A helical minibinder against a bacterial ATPase

The starting design is a 94-residue minibinder with two long helices, set against an ATPase from the Bacteroidota/Chlorobiota group. All structures and binding outcomes here are predicted by computation, and none is measured.

Target sequence: MLTKISLSLTVLMFWFAQGFSVQIAQEQSKSTEFKVYGECGMCKTRIENAAKIEGVKSASWDKESQMLKIDFNSTLVKLTDIHKNIAKVGHDTDKEKAEDGVYKKLPPCCKYERP

Starting binder: SELEAILIQIELILINIAGIIARQELIEKMKRHYRRYKREYEEEERRGGDRRELEEEERELREIERAIRAYEAANRINKAILIIQIILLIIALA

Here is the predicted structure of the unmutated complex.
Amino acid sequence: MLTKISLSLTVLMFWFAQGFSVQIAQEQSKSTEFKVYGECGMCKTRIENAAKIEGVKSASWDKESQMLKIDFNSTLVKLTDIHKNIAKVGHDTDKEKAEDGVYKKLPPCCKYERP
Amino acid sequence: SELEAILIQIELILINIAGIIARQELIEKMKRHYRRYKREYEEEERRGGDRRELEEEERELREIERAIRAYEAANRINKAILIIQIILLIIALA
Repeated sequence: MLTKISLSLTVLMFWFAQGFSVQIAQEQSKSTEFKVYGECGMCKTRIENAAKIEGVKSASWDKESQMLKIDFNSTLVKLTDIHKNIAKVGHDTDKEKAEDGVYKKLPPCCKYERP
Repeated sequence: SELEAILIQIELILINIAGIIARQELIEKMKRHYRRYKREYEEEERRGGDRRELEEEERELREIERAIRAYEAANRINKAILIIQIILLIIALA
């Protein structure tokens, strides 16, 4: 009897704690899409790896549209830092330009036409 | 069975503890990001940066601060619940 009552109360408190915590945990995830210049599948890997810094949940670049789709936690990372990190590896975005020296060191298949 | 009920209660306590630890780690990450972002904001402000951009950055900083406070509140509540869960486990063992 006492054990069943204790279990019932513990389960109710667990449900309350979980519901409350889930409600608080929501609002940090943002989705956005921006252009990243590239040519090939090697570019896709390079761009996506550069985008996946702390706070980025997923990054998917499409070579046909040249759009990078990104899900990130806005309380952990700024969008401009994501752009800057992509530019650091040689790929221009619509907001940040790669250094000429880094661009020139890209593999030949990754030498996209710069805007 | 009483044994099964006790084992379930122990499992729920362990899950709560793991949740508290995970939330604390996230809080620390958010605080590091906030401090770095705030320093960058203050440097831009001293240099007379674009007012519209600074206002947007200030709003983002407030959002991060609110998220930190919300997570800290959640941890306080879950720690209180953890104490009650432990008391209920002790009662169940008597």

Both binder helices lie along the target's largely hydrophobic N-terminal helical stretch. The first meets target Leu7, Thr10, Val11 and Phe14, and the second meets target Met13, Ala17, Phe20 and Ile24. Farther along, the first helix crosses the target loop from Thr75 to Lys78, with salt bridges from binder Lys29 to target Glu54 and from binder Glu40 to target Lys78.

The first design combines Leu26Tyr, Met30Trp and Ile84Leu, and scores far below the start. Binder Leu26 and Met30 originally rest against target Leu76, with Met30 also on target Thr75, and binder Ile84 meets target Met13. The variant cannot be placed reliably, so crowding of the loop by two aromatic rings is only a guess.

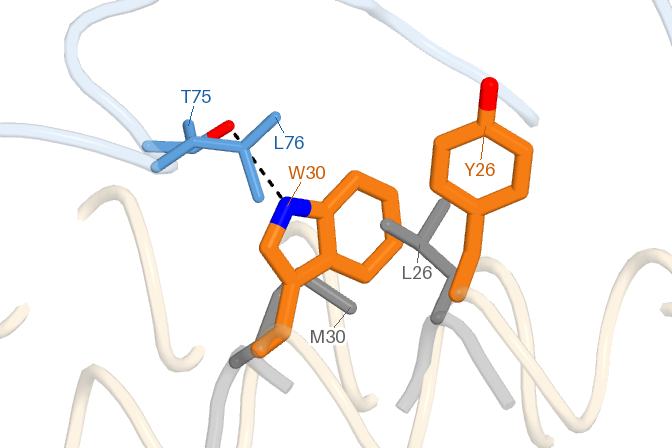
Met30Trp and Leu26Tyr near target Thr75 and Leu76, with old side chains gray, new ones orange and target residues blue. Here and below, any dashes link polar atoms that lie close in one sampled model; a bond that most other predictions lack is treated as absent in the text.

With Ile15Met, Arg36Asn and Ala70Phe, the score is essentially unchanged. Binder positions 15 and 70 keep their partners, target Phe14 and Ile24, while 36 has no lasting contact either way. The larger ring finds no new partner, and binder His33 loses its hydrogen bond to the loop. The start remains the working design.

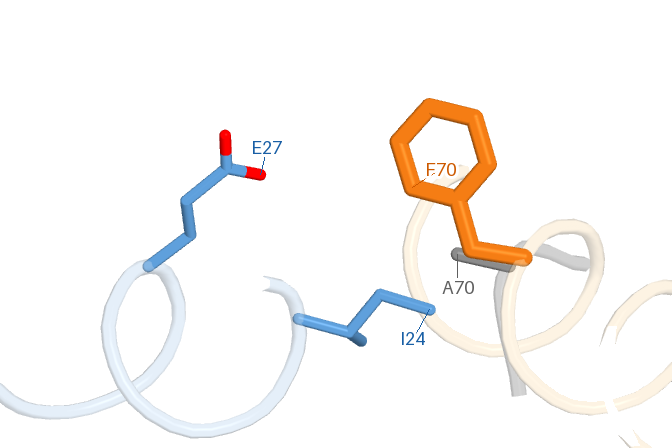
Ala70Phe beside target Ile24 and Glu27.

Asn16His, Ile64Asn and Tyr71His together are superior by the score and become the working design. On the second helix, Asn64 keeps the contact with target Thr75 and adds a hydrogen bond to the backbone of target Ser74. Binder His71 stays on target Ile24 and bonds to target Gln28, while binder His16 just grazes target Ala17. Polar groups finding partners without sacrificing packing may explain the gain.

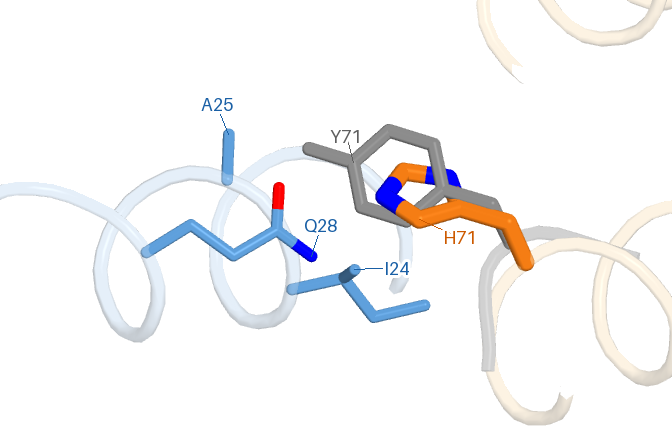
Tyr71His with target Ile24, Ala25 and Gln28.

Ala5Glu, Gly19Phe and Gln85Leu score about level with the working design. Binder Glu5 keeps target Leu7 and adds target Lys4 and a hydrogen bond to Thr3. Binder Phe19 reaches target Gln18, and binder Leu85 extends from target Thr10 to Met13. Binder Leu12 slips off target Val11, however, and the substitutions are not kept.

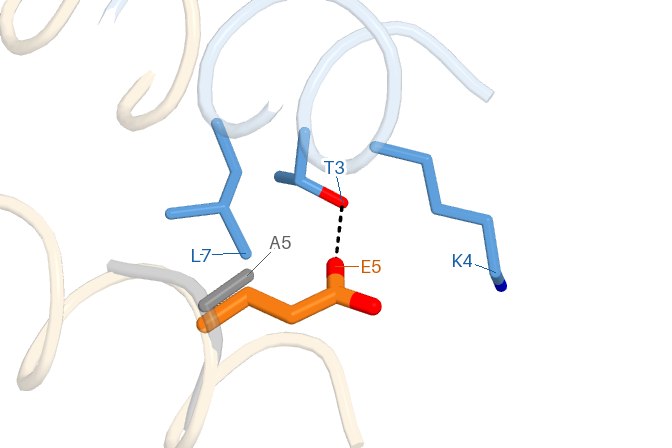
Ala5Glu alongside target Thr3, Lys4 and Leu7.

A design with Ile6Tyr, His33Tyr and Ile77Phe is inferior by the score. Binder Tyr6 bonds to target Thr3, and binder Phe77 engages target Phe16 and Phe20, where both isoleucines made only glancing contact. At binder position 33, the hydrogen bond moves from the backbone of target Leu76 to that of Lys78. Binder Asn64 loses its backbone bond, a possible cost, but the contacts otherwise explain little.

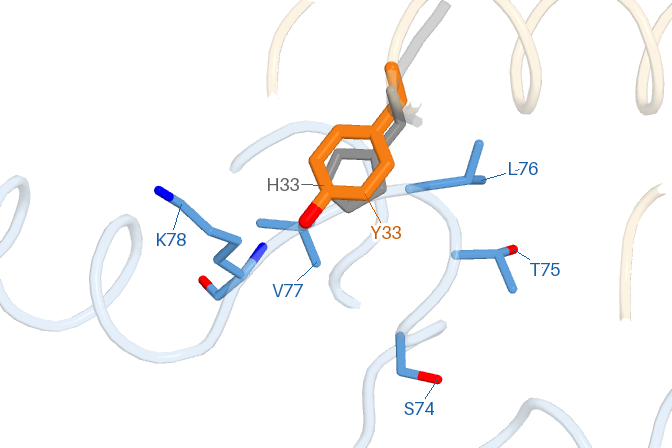
His33Tyr against target Ser74 through Lys78.

Next come Lys29Asn, Glu40His and Ile81His, which score far below the working design. They remove the charges that pair with target Glu54 and Lys78, and put a polar ring where binder Ile81 lay against target Met13. Any of these could be costly, but the model yields no trustworthy arrangement to examine.

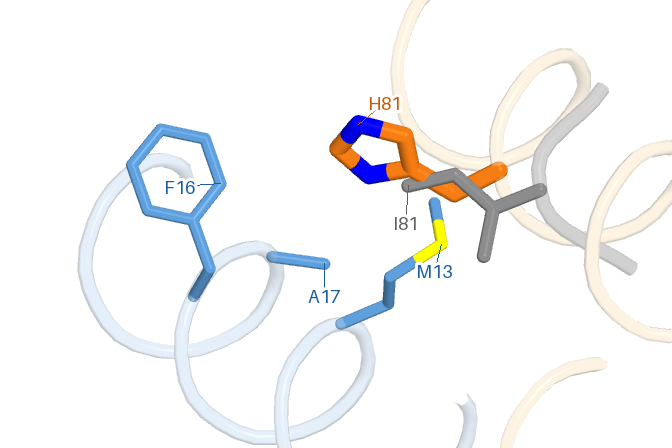
Ile81His near target Met13, Phe16 and Ala17.

Leu12Ile, Asn64Ile and Gln85Leu leave the score much as it is, and are not adopted. Binder Ile12 holds target Thr10 and Phe14 but misses Val11, and restoring isoleucine at 64 gives up the bond to target Ser74. Binder Leu85 again adds target Met13, and binder Gln9 and Ala92 gain hydrogen bonds. Gains and losses may simply cancel.

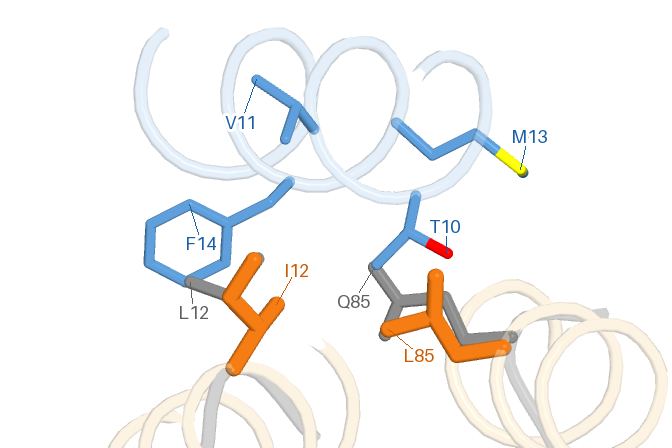
Leu12Ile and Gln85Leu with target Thr10, Val11, Met13 and Phe14.

The combination of Ala5Ser, Lys29Tyr and Met30Trp is greatly inferior by the score, and its position on the target is uncertain. It alters the binder's small contact with target Leu7, removes the charge facing target Glu54 and adds bulk at target Thr75 and Leu76. Tryptophan at 30 and loss of Lys29 have each accompanied an earlier collapse, though neither has been tried alone.

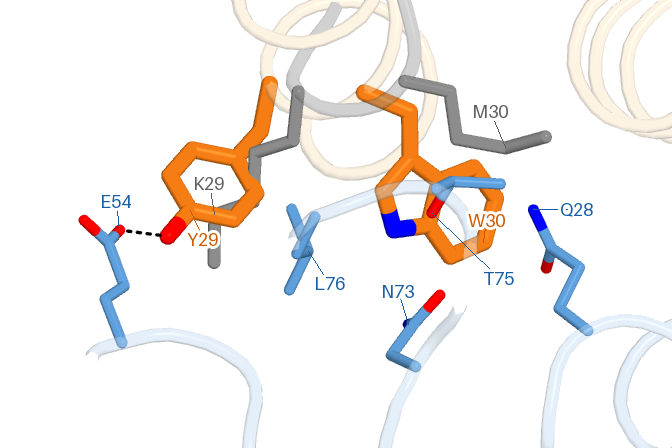
Met30Trp and Lys29Tyr near target Gln28, Glu54, Asn73, Thr75 and Leu76.

His33Phe, Ala73Leu and Gln85Leu score above the working design and replace it. Binder Phe33 covers target Thr75 through Lys78 as histidine did, without the backbone hydrogen bond. Binder Leu73 reaches target Ile24, which alanine did not, while binder His71 lets go of target Ile24 and Gln28. Binder Leu85 stays on target Thr10. Better hydrophobic coverage is a plausible reason, and since Leu85 also appeared in two level designs, the other substitutions may matter more.

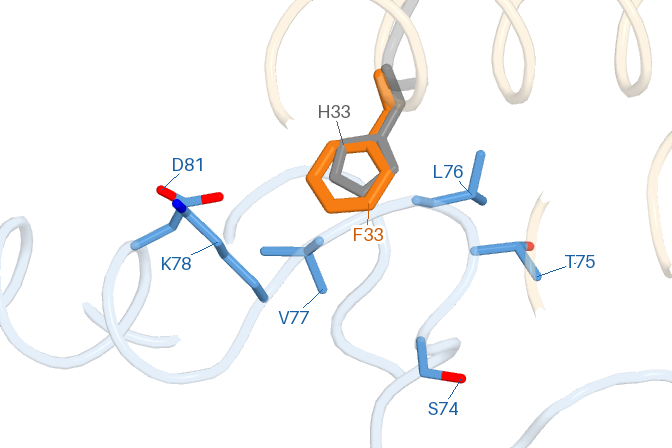
His33Phe with target Ser74 through Lys78 and Asp81.

With Ile8Val, Leu12Asn and Glu40Gln, the design scores below this new working design. Binder Val8 still meets target Leu7, but binder Asn12 retains only target Phe14, losing Thr10 and Val11. At binder position 40, the salt bridge to target Lys78 becomes a neutral hydrogen bond. A polar amide seems ill suited to the greasy patch around 12, and the lost charge may also count.

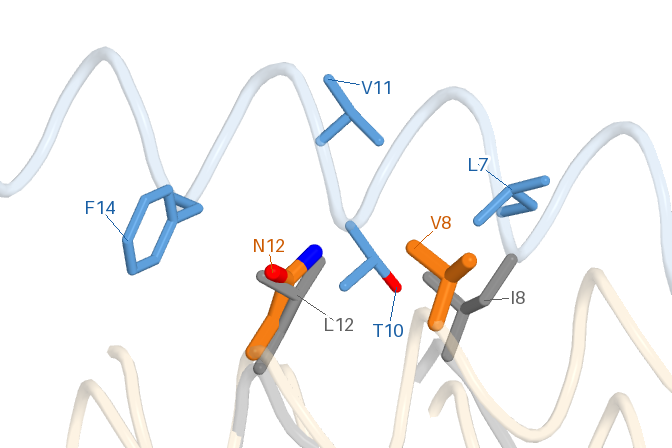
Leu12Asn and Ile8Val facing target Leu7, Thr10, Val11 and Phe14.

Asn64Asp, Ala67Leu and Leu85Phe prove far inferior by the score. Binder Leu67 fills in against target Gln28 and Thr75, and binder Phe85 spreads from target Thr10 to Met13 and Phe14. Binder Asp64 trades the bond to target Ser74 for a salt bridge with Lys78, while binder Glu40 loses that same partner and binder Leu26 leaves target Leu76. The second helix may be gaining its hold at the first helix's expense.

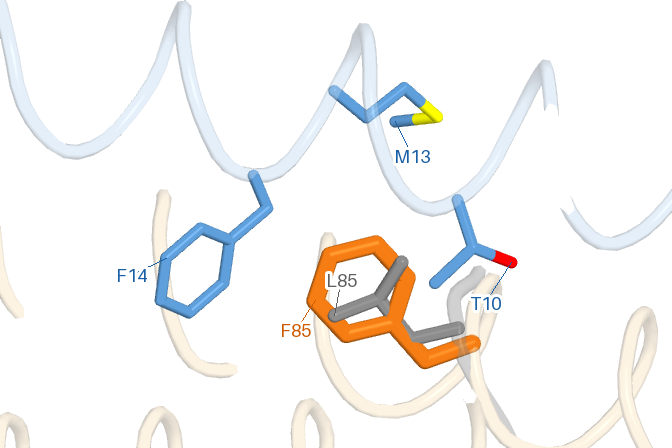
Leu85Phe beside target Thr10, Met13 and Phe14.

A design carrying Phe33His, Ala74Leu and Asn78Glu scores below the working design. Binder His33 regains the bond to the backbone of target Leu76 but lacks contact with Lys78. Binder Leu74 extends from target Ile24 to Phe20 and Ser21. Binder Glu78 loses asparagine's hydrogen bond to target Ser21 and puts a charge against target Ala17, probably a poor match. The decline cannot be assigned to position 33 alone.

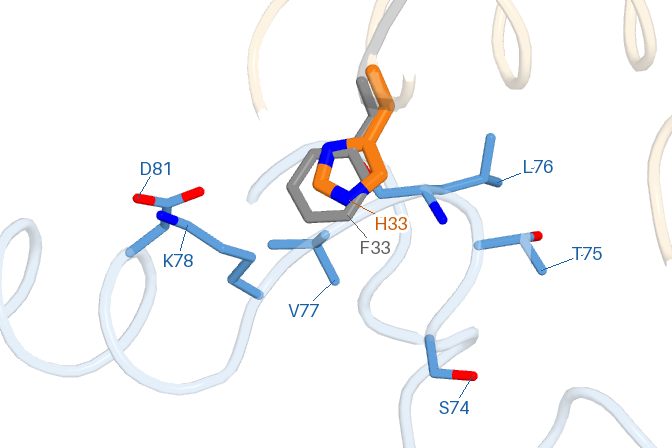
Phe33His with target Ser74 through Lys78 and Asp81.

Gln9Thr, Ile77Phe and Asn78Tyr are inferior by the score. Binder Gln9 bonds to target Ser6 and Thr10 and lies against Leu7, and threonine, presumably too short, keeps none of this. Binder Phe77 loses isoleucine's contact with target Phe20. Binder Tyr78 preserves the bond to target Ser21 and adds one to the backbone of Ala17, apparently without making up the difference.

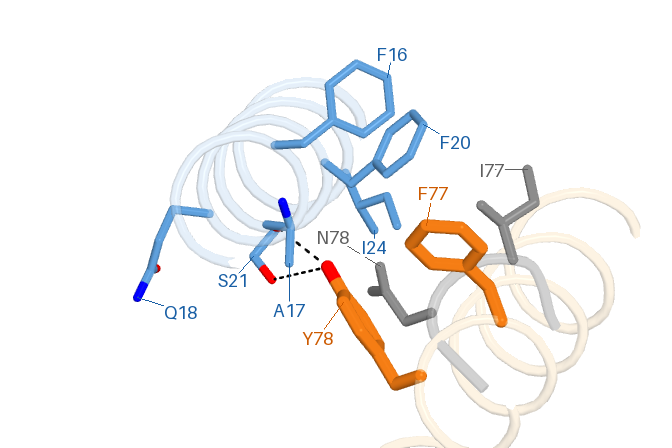
Asn78Tyr and Ile77Phe near target Phe16, Ala17, Gln18, Phe20, Ser21 and Ile24.

Glu2Leu, Arg23Met and Phe33Leu give a design that scores far below the working one. Binder position 2 still meets target Thr3, and 23 remains marginal near target Ser21. Binder Leu33 keeps target Thr75 through Val77 but falls short of Lys78, and binder Ala70 and His71 leave target Ala25. A ring may cover the loop better, though these modest changes hardly explain so large a drop.

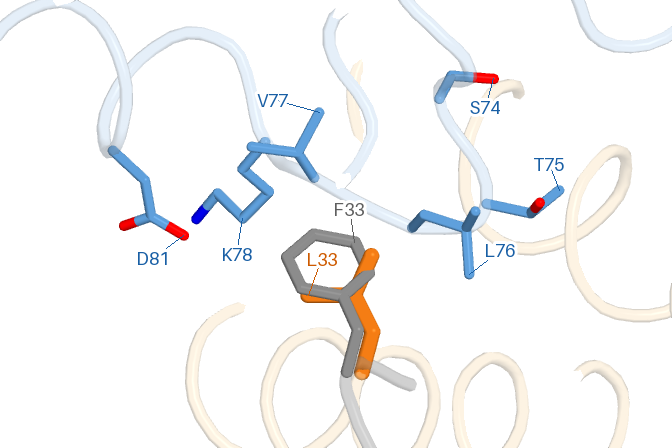
Phe33Leu against target Ser74 through Lys78 and Asp81.

Leu12Phe, Glu40Tyr and Ala92Phe are markedly inferior by the score, another large drop. Binder Phe12 has the same partners as leucine, while binder Tyr40 only brushes target Lys78 and the salt bridge is gone. Binder Phe92 adds target Leu2 and Ser6 but loses the backbone bond to Thr3, and binder Leu88 loses its own to target Ser6. Bulk may be disturbing the close fit at this end.

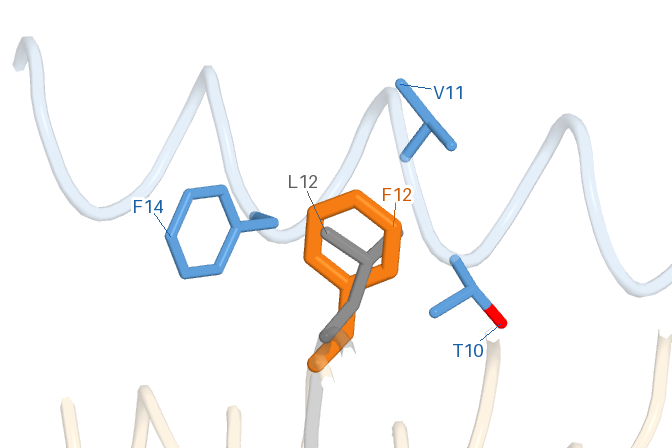
Leu12Phe facing target Thr10, Val11 and Phe14.

Ile15Tyr, Leu26Trp and Ala70Phe score below the working design. Binder Tyr15 and Trp26 merely keep the existing partners, target Phe14 and Leu76. Binder Phe70 leaves target Ala25 and skims Glu27, and binder Asn78 loses its bond to target Ser21. The larger rings appear to shift the second helix for little return.

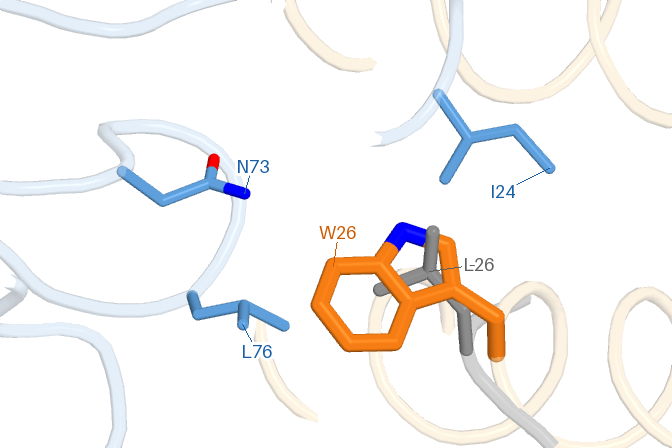
Leu26Trp near target Ile24, Asn73 and Leu76.

The best design overall therefore carries Asn16His, His33Phe, Ile64Asn, Tyr71His, Ala73Leu and Gln85Leu. It scores far above the start, with a confidently predicted interface.

Final binder: SELEAILIQIELILIHIAGIIARQELIEKMKRFYRRYKREYEEEERRGGDRRELEEEERELRENERAIRAHELANRINKAILIILIILLIIALA

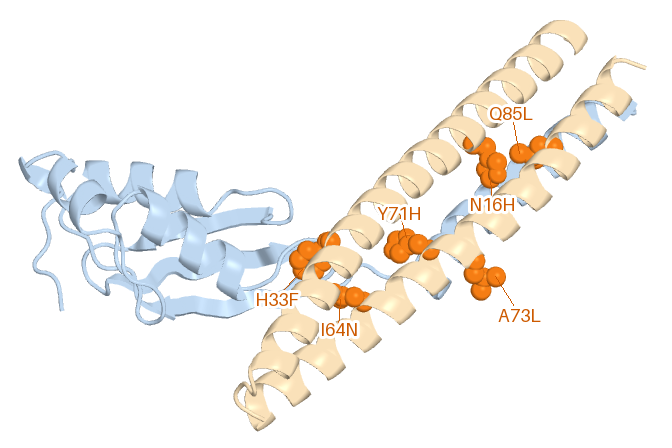
The whole final complex, with the target pale blue, the binder pale orange and side chains that differ from the start as orange spheres.

Because substitutions always came in groups, preferences at single positions are inferences. Along the target's helical stretch, the predictions favor aliphatic binder side chains: Leu12 and Ile15 at target Phe14, Leu85 at target Thr10, Ile81 and Ile84 at target Met13, Ile77 at target Phe20, and Leu73 at target Ile24. Among these, they favor amides that reach the target's hydroxyls, with binder Gln9 at target Ser6 and Thr10 and binder Asn78 at target Ser21.

Around the target loop, they favor a phenyl ring at binder position 33, moderate hydrophobic side chains at 26 and 30, and a neutral residue at 64, with binder Lys29 and Glu40 paired to target Glu54 and Lys78. They argue against removing those charges, shortening Gln9, making 12 or 81 polar, or putting bulky rings at 26, 30, 77 or 92. On this target, extra contacts alone are a poor guide to predicted binding.